Student: Which surface of the toxin RelE1 from Brevundimonas does this nanobody cover?

Target: MNYRVRLLPPARSDLIRVSNFLAEVSPGAALRAADVLDKALRTLAMFPERAPKNRIGGRDMIVRFGQAGYVIRYRVVGADVIVTRIFHTLEDRSA

Starting nanobody: QVQLQQSGGGLVQAGGSLRLSCAASGRIFIPIVVGWFRQAPGKEREFVGGIRLSDGTTTYADSVRGRFTISRDDAKATVYLQMNSLKPEDTAVYYCATFIIGVDLRDERWYLIWGQGTQVTVSS

Backbone model:
Amino acid sequence: MNYRVRLLPPARSDLIRVSNFLAEVSPGAALRAADVLDKALRTLAMFPERAPKNRIGGRDMIVRFGQAGYVIRYRVVGADVIVTRIFHTLEDRSA
Amino acid sequence: QVQLQQSGGGLVQAGGSLRLSCAASGRIFIPIVVGWFRQAPGKEREFVGGIRLSDGTTTYADSVRGRFTISRDDAKATVYLQMNSLKPEDTAVYYCATFIIGVDLRDERWYLIWGQGTQVTVSS
Repeated sequence: MNYRVRLLPPARSDLIRVSNFLAEVSPGAALRAADVLDKALRTLAMFPERAPKNRIGGRDMIVRFGQAGYVIRYRVVGADVIVTRIFHTLEDRSA
Repeated sequence: QVQLQQSGGGLVQAGGSLRLSCAASGRIFIPIVVGWFRQAPGKEREFVGGIRLSDGTTTYADSVRGRFTISRDDAKATVYLQMNSLKPEDTAVYYCATFIIGVDLRDERWYLIWGQGTQVTVSS
């Protein structure tokens, strides 16, 4: 029933980076963003095929937060949800 | 960087109580999950209990359910483990751990920041 969610090292670093950036501007917003991301990851443990496939063989889940948001990039392998990256949506535009 | 300061361990007679403290210091991470783990000599580290700070959800290992309780003091950025009805089998080094996100409170791999451990010894 439930999948095991794992963060690869790059995704863990991404998460720390996006959380630190927001916390320096608004600790309250950082807490709310972390809560939104946590809930999104828990949803993937139950419904990992909810997000559409991307062009590189994985899936991108869009997580809205304010006027922007985050992209959780992941793959489903057996009973595991392997999170490979976490982006802020504005980062995607600058890349 | 968030750092965890543990306190409250020691020696106690069987049937007694102890309260462990886990205080976060430093800046930047706003933790959402806090877990307690323990490791007895010659054994693997095991989950004791955890709390998701965002909604107050707690979960406990079967071996401690009903005897141990996790509480929090948000003003002090501190989480407590109240251990009642202690048994010799509870003798271990206790660790608190935290991270900004944690899907599975029982899975130690979700916790990035770890305290250095506090010895609890329960004598017969």

Tutor: Mainly a helical face and an adjoining strand. CDR3 lies over the target's V5, L7, L15, I16, L37 and L41, CDR2 meets its charged D35, D38 and R42, and CDR1 reaches its N20, P27, L31 and A34. Numbering runs sequentially along each chain, without an antibody scheme. Nothing here is measured: every structure and every effect on binding is a prediction. Each design mutates the best nanobody so far, called the template, and is compared with it.

Student: How do F29->Y and R52->V together look for binding?

Tutor: Poor; predicted binding deteriorates sharply, and no reliable pose emerges. In the template, F29 in CDR1 only grazes the target's N20, while R52 in CDR2 forms a salt bridge with its D38, despite lying against the like-charged R42. Valine cannot make that bridge, a plausible cost, though the mutations are not separated.

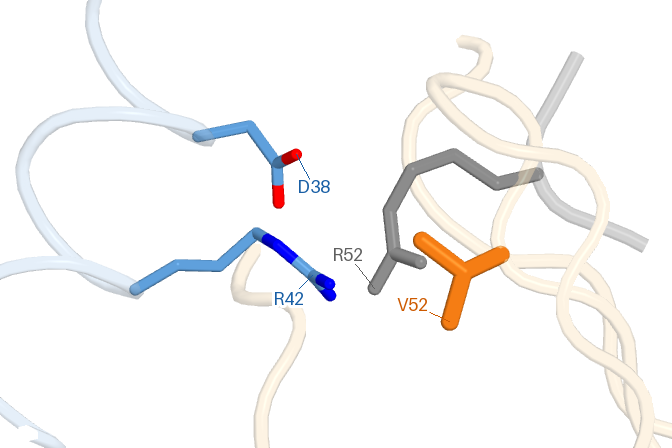
R52->V near the target's D38 and R42, with the old side chain gray, the new one orange and target residues blue. Here and below, any dashes link polar atoms that lie close in one sampled model; only those that persist from model to model count as bonds in the text.

Student: If you tried S54->D with W110->F, what would you anticipate?

Tutor: A steep predicted decline, with the placement uncertain. The template's S54 in CDR2 hydrogen-bonds to the target's D35, which an aspartate would probably repel. Its W110 in CDR3 covers the target's V5 and L7, and phenylalanine offers less surface. Either could be responsible.

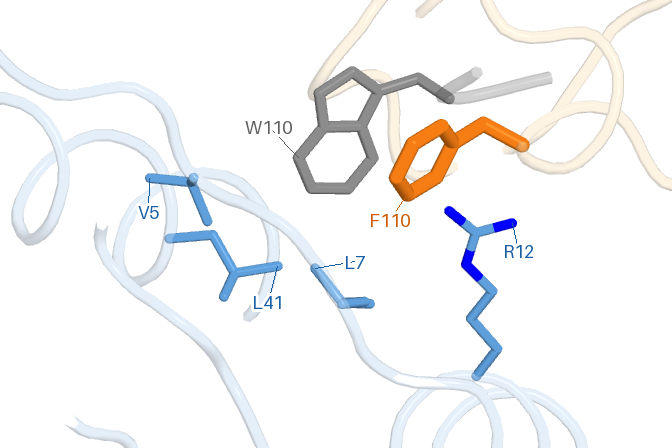
W110->F beside the target's V5, L7, R12 and L41.

Student: If I101->R went in, would the complex be more or less stable?

Tutor: Far less stable in the prediction, which settles on no trustworthy pose. I101 in CDR3 nestles among the target's L15, L37, D38 and L41. Even with an acid nearby, this mostly hydrophobic pocket seems a poor home for a long, charged side chain.

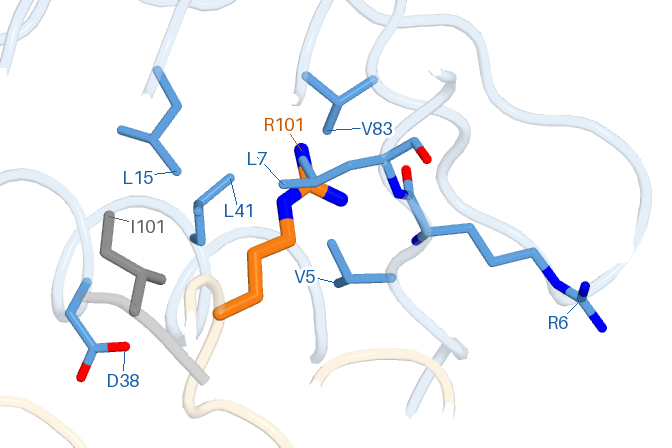
I101->R, laid onto the template's pose, with the target's L7, L15, D38 and L41.

Student: Will V103->I let the binder engage the target more strongly?

Tutor: No, less strongly by prediction, and the pose is doubtful. V103 in CDR3 fits against the target's V5, L41 and R42. Isoleucine adds just one carbon, so the space may already be full.

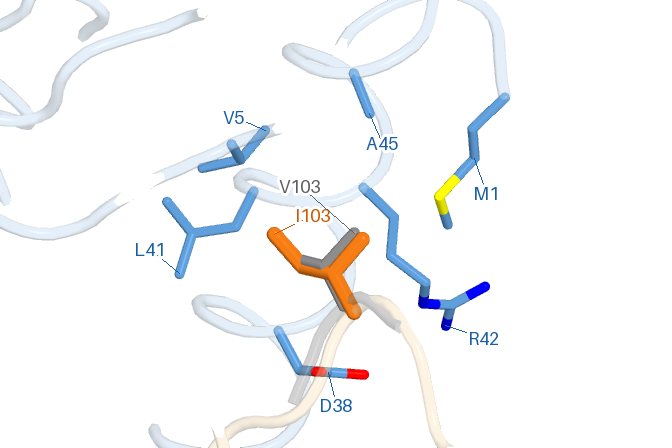
V103->I among the target's V5, L41, R42 and A45.

Student: How does I28->T look?

Tutor: Promising: predicted binding improves, and this becomes the template. I28 in CDR1 rests on the target's N20, whereas threonine only brushes its N20 and A23. A small polar residue may suit this polar edge, but the contacts do not really explain the gain.

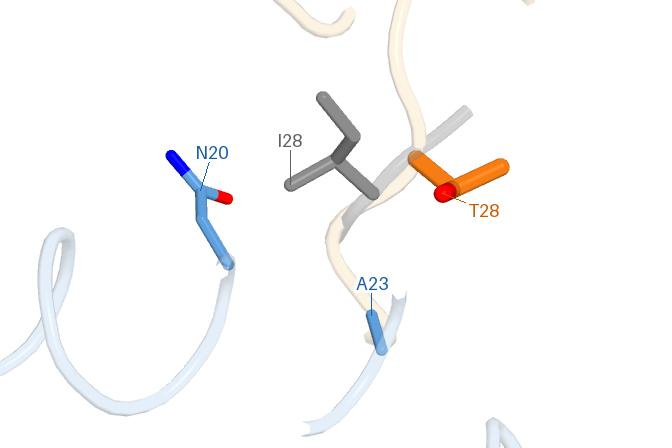
I28->T near the target's N20 and A23.

Student: What would you anticipate from I30->G with I101->V?

Tutor: A large predicted improvement, so both carry forward. In CDR1, I30 leans on the target's P27 and L31, while glycine just skims its S19, L31 and A34. V101 keeps the isoleucine's contacts with the target's L15, D38 and L41 and adds L37, and the binder's I100 now reaches the target's A34. Shedding bulk may let the loops settle closer, though neither mutation can be credited alone.

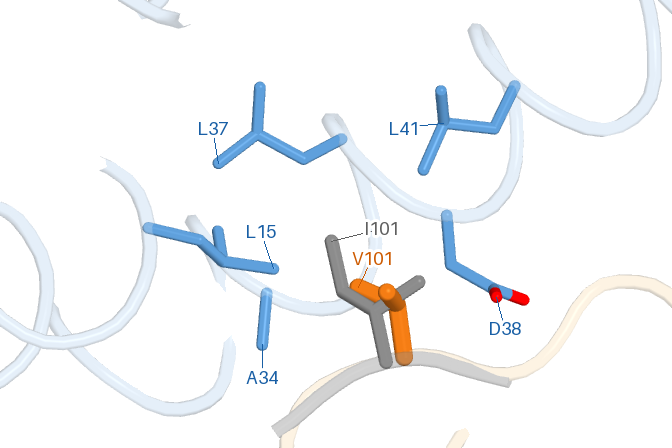
I101->V among the target's L15, A34, L37, D38 and L41.

Student: With I32->A and S54->T, is the complex more or less stable?

Tutor: Much less stable, as computed. I32 in CDR1 lies against the target's A34 and D38, but alanine makes no lasting contact. T54 still touches the target's D35 without serine's hydrogen bond. The binder's F99 also loses the target's R12, and its I100 loses I16 and A34, so the loosening appears to spread into CDR3.

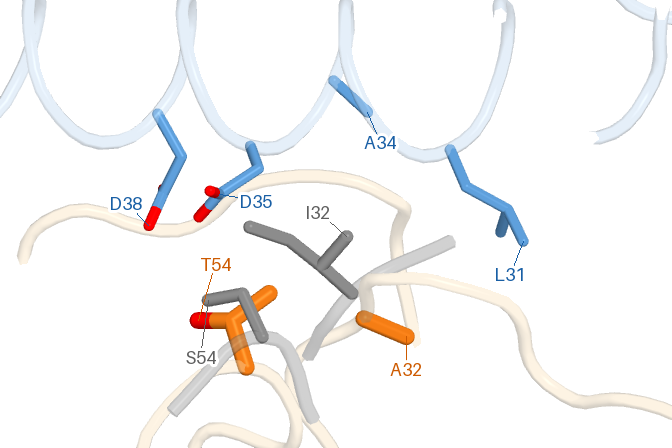
I32->A and S54->T with the target's L31, A34, D35 and D38.

Student: Will P31->L with I32->A let it engage more strongly?

Tutor: Yes, more strongly in the prediction, making this the template. The binder's residue 31 stays peripheral, grazing the target's L31 as proline and A34 as leucine. A32 now rests on the target's D38. The binder's F29 settles on the target's N20, and its G30 forms a backbone-to-backbone hydrogen bond with the target's A30, although the S54 hydrogen bond and F99's contact with the target's R12 go. Removing proline may free CDR1 to reshape. The effect of I32->A apparently depends on its company.

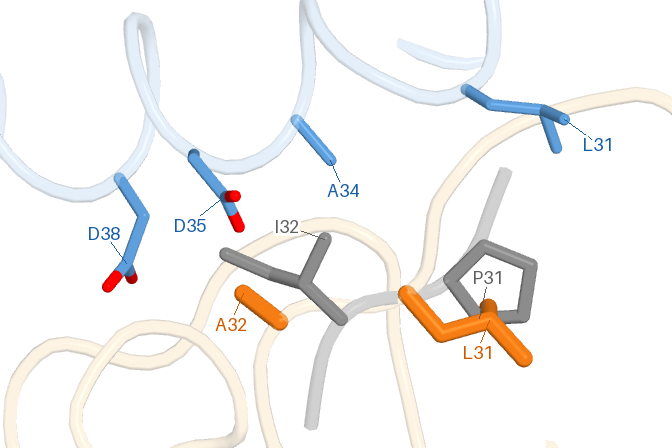
P31->L and I32->A near the target's L31, A34, D35 and D38.

Student: How does G30->R look for binding?

Tutor: Poor; predicted binding deteriorates greatly. Glycine's backbone bond to the target's A30 gives way to glancing contacts with its L31 and D35, and the binder's I100 leaves the target's L15 and I16. A side chain here probably props the loop away from the helix.

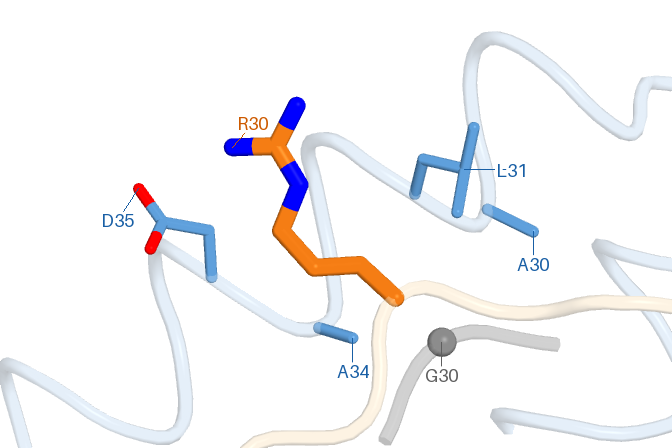
G30->R beside the target's A30, L31, A34 and D35.

Student: If you tried A32->P with V103->I, what would you anticipate?

Tutor: A large computed decline. P32 touches the target's L31 and A34 instead of D38, and the binder's G30 loses its backbone bond, perhaps because proline constrains the loop. I103 keeps valine's partners, the target's V5, L41 and R42, but is unfavorable alone in an earlier design, so both may contribute.

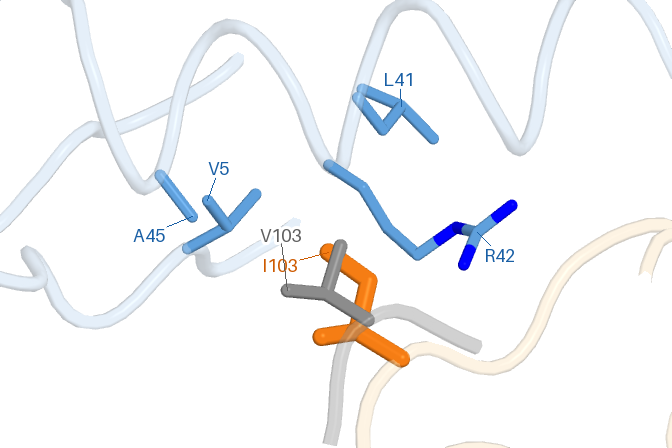
V103->I against the target's V5, L41, R42 and A45.

Student: Would G30->N make the complex more or less stable?

Tutor: Far less stable, by prediction. Asparagine hydrogen-bonds to the target's S19 and touches its L31, and the binder's R27 gains a salt bridge with the target's E24. But the backbone bond goes, the binder's F29 leaves the target's S19 and N20, and A32 leaves the target's D38. New polar bonds seemingly cannot repay the loss of CDR1's close fit.

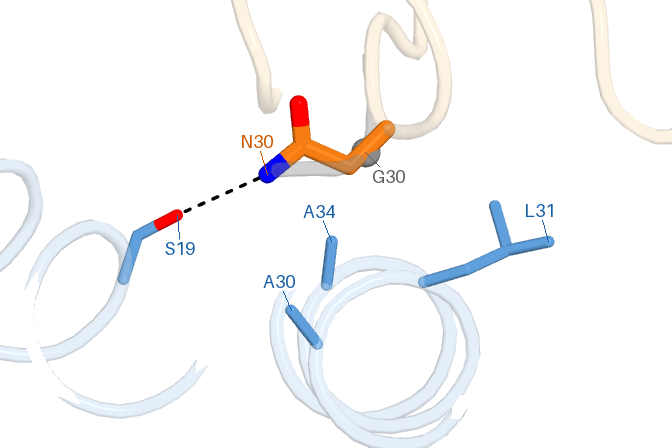
G30->N near the target's S19, A30, L31 and A34.

Student: Will F29->M with A32->Y strengthen engagement?

Tutor: No, predicted engagement is much weaker. M29 keeps the target's S19 but trades N20 for A30. Y32 extends from the target's D38 to A34 and D35, hydrogen-bonding to the latter. Yet the binder's G30 loses its backbone bond, its S54 leaves the target's D35, and its I100 leaves I16. The tyrosine may crowd its neighbors, or the phenylalanine may be missed.

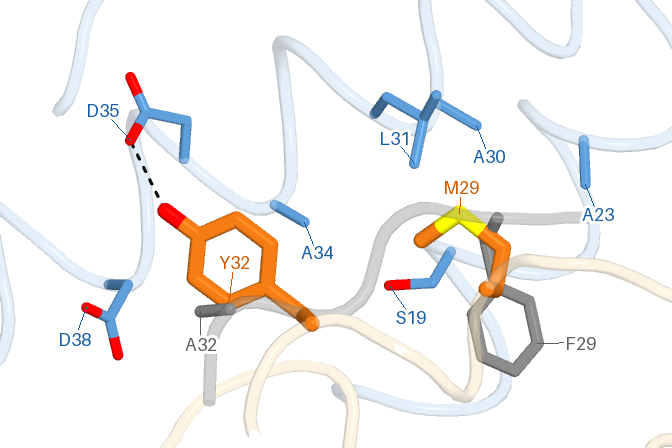
F29->M and A32->Y with the target's S19, A30, A34, D35 and D38.

Student: How do A32->N and L112->Y look?

Tutor: Unremarkable, with predicted binding about unchanged, so the template stays. Residue 32 shifts from the target's D38 to its L31, and Y112 in CDR3 lies against the target's R12 as leucine does. The binder's G30 loses its backbone bond, while its S54 regains the hydrogen bond to the target's D35 and its F99 regains R12. These may offset each other, suggesting that the backbone bond is not indispensable.

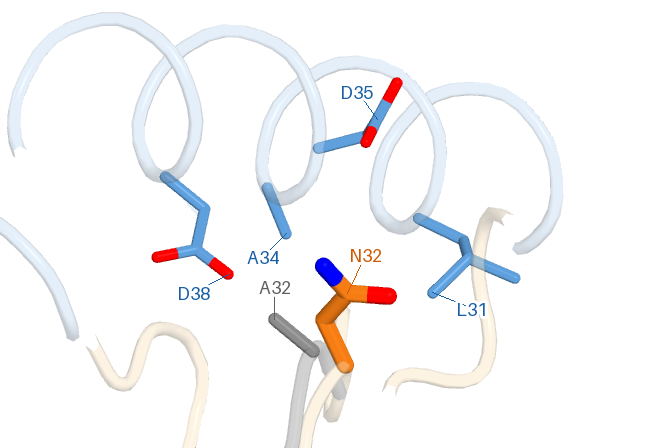
A32->N near the target's L31, A34, D35 and D38.

Student: What would you anticipate from G30->V with V101->E?

Tutor: A severe predicted decline, without a dependable pose. Valine adds a branched side chain where the binder's G30 approaches the target's A30. Glutamate puts a charge among the target's L15, L37 and L41, beside its acidic D38. Both are plausible causes.

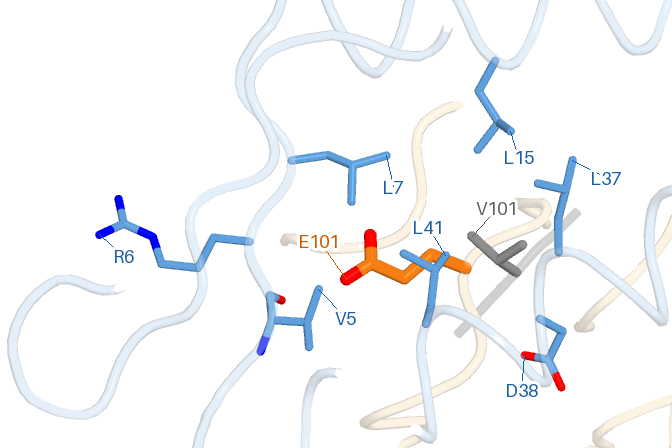
V101->E among the target's L15, L37, D38 and L41.

Student: With G30->D and I100->T, is the complex more or less stable?

Tutor: Much less stable, as modelled. Like asparagine, D30 swaps the backbone bond for a hydrogen bond to the target's S19 and contact with its L31, and the binder's F29 and A32 again lose their footing, despite new hydrogen bonds from its R27. In CDR3, I100 covers the target's L15, I16 and A34, whereas threonine only skims its S19 and A34, probably sacrificing hydrophobic burial.

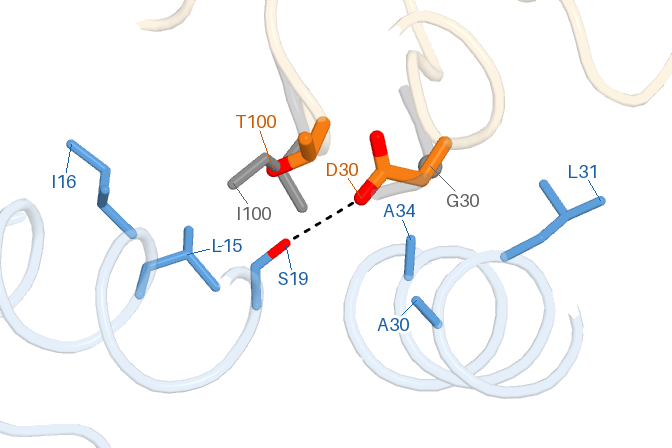
G30->D and I100->T with the target's L15, I16, S19, A30, L31 and A34.

Student: Will R52->D with V101->S let it engage more strongly?

Tutor: No, far less strongly by prediction, and the pose is uncertain. Aspartate replaces the salt bridge to the target's D38 with likely repulsion, even if it could attract the target's R42. Serine is small and polar where valine fills the target's leucine-lined pocket. Their effects cannot be separated.

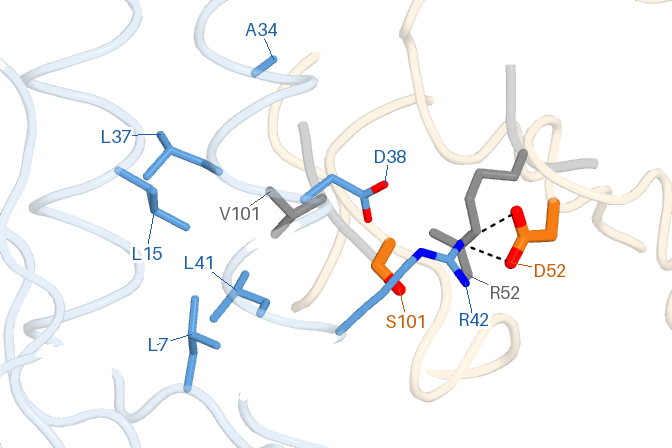
R52->D and V101->S with the target's L15, L37, D38, L41 and R42.

Student: How do S54->A and F99->D look?

Tutor: Poor; computed binding deteriorates markedly. A54 still touches the target's D35, as serine does. In CDR3, D99 gains a salt bridge with the target's R12 but abandons phenylalanine's cover of its L15 and I16, and the binder's G30 loses its backbone bond. An exposed charge pair is probably a poor exchange for that hydrophobic contact, though the alanine may share the blame.

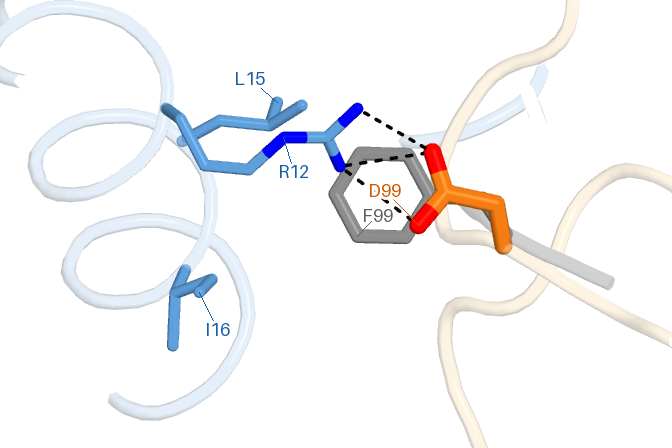
F99->D beside the target's R12, L15 and I16.

Student: If you tried F29->D with A32->N, what would you anticipate?

Tutor: A large predicted decline, with a shifted pose. Residue 29 moves from the target's S19 and N20 to its P27, and residue 32 from its D38 to its L31. The binder's G30 loses its backbone bond, and its F99 and I100 both leave the target's I16. Since A32->N is tolerated alongside L112->Y, suspicion falls on the aspartate, without proof.

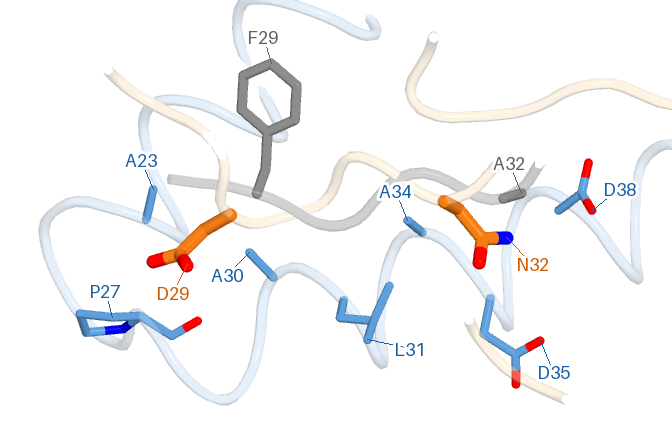
F29->D and A32->N with the target's A23, P27, L31 and D38.

Student: Which design is best overall?

Tutor: The one carrying I28->T, I30->G, P31->L, I32->A and I101->V. Its predicted binding is far better than at the start, and its interface is modelled with confidence.

Final nanobody: QVQLQQSGGGLVQAGGSLRLSCAASGRTFGLAVVGWFRQAPGKEREFVGGIRLSDGTTTYADSVRGRFTISRDDAKATVYLQMNSLKPEDTAVYYCATFIVGVDLRDERWYLIWGQGTQVTVSS

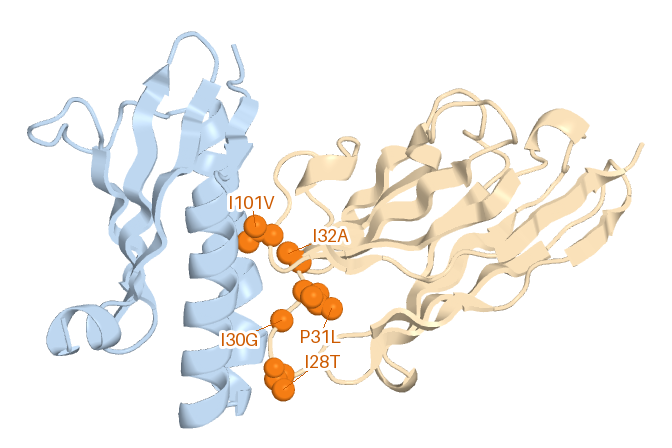
The whole final complex, with the target pale blue, the binder pale orange and side chains that differ from the start as orange spheres.

Student: So what does this target want from a binder?

Tutor: The predictions favor a hydrophobic CDR3 of well-matched size: F99 and I100 over the target's L15 and I16, V101 in its L15, L37 and L41 pocket, V103 against its V5 and L41, and W110 over its V5 and L7. They favor keeping R52 paired with the target's D38. In CDR1, they favor a close-fitting loop, with threonine at 28, phenylalanine at 29, glycine at 30 next to the target's A30, and leucine at 31 paired with alanine at 32. Many of these preferences rest on paired mutations and remain tentative.

They disfavor side chains at binder position 30, extra bulk at 103, charged or polar residues at 99 to 101, and acids facing the target's D35 and D38. On this surface, a new hydrogen bond or salt bridge is not expected to make up for a disturbed fit.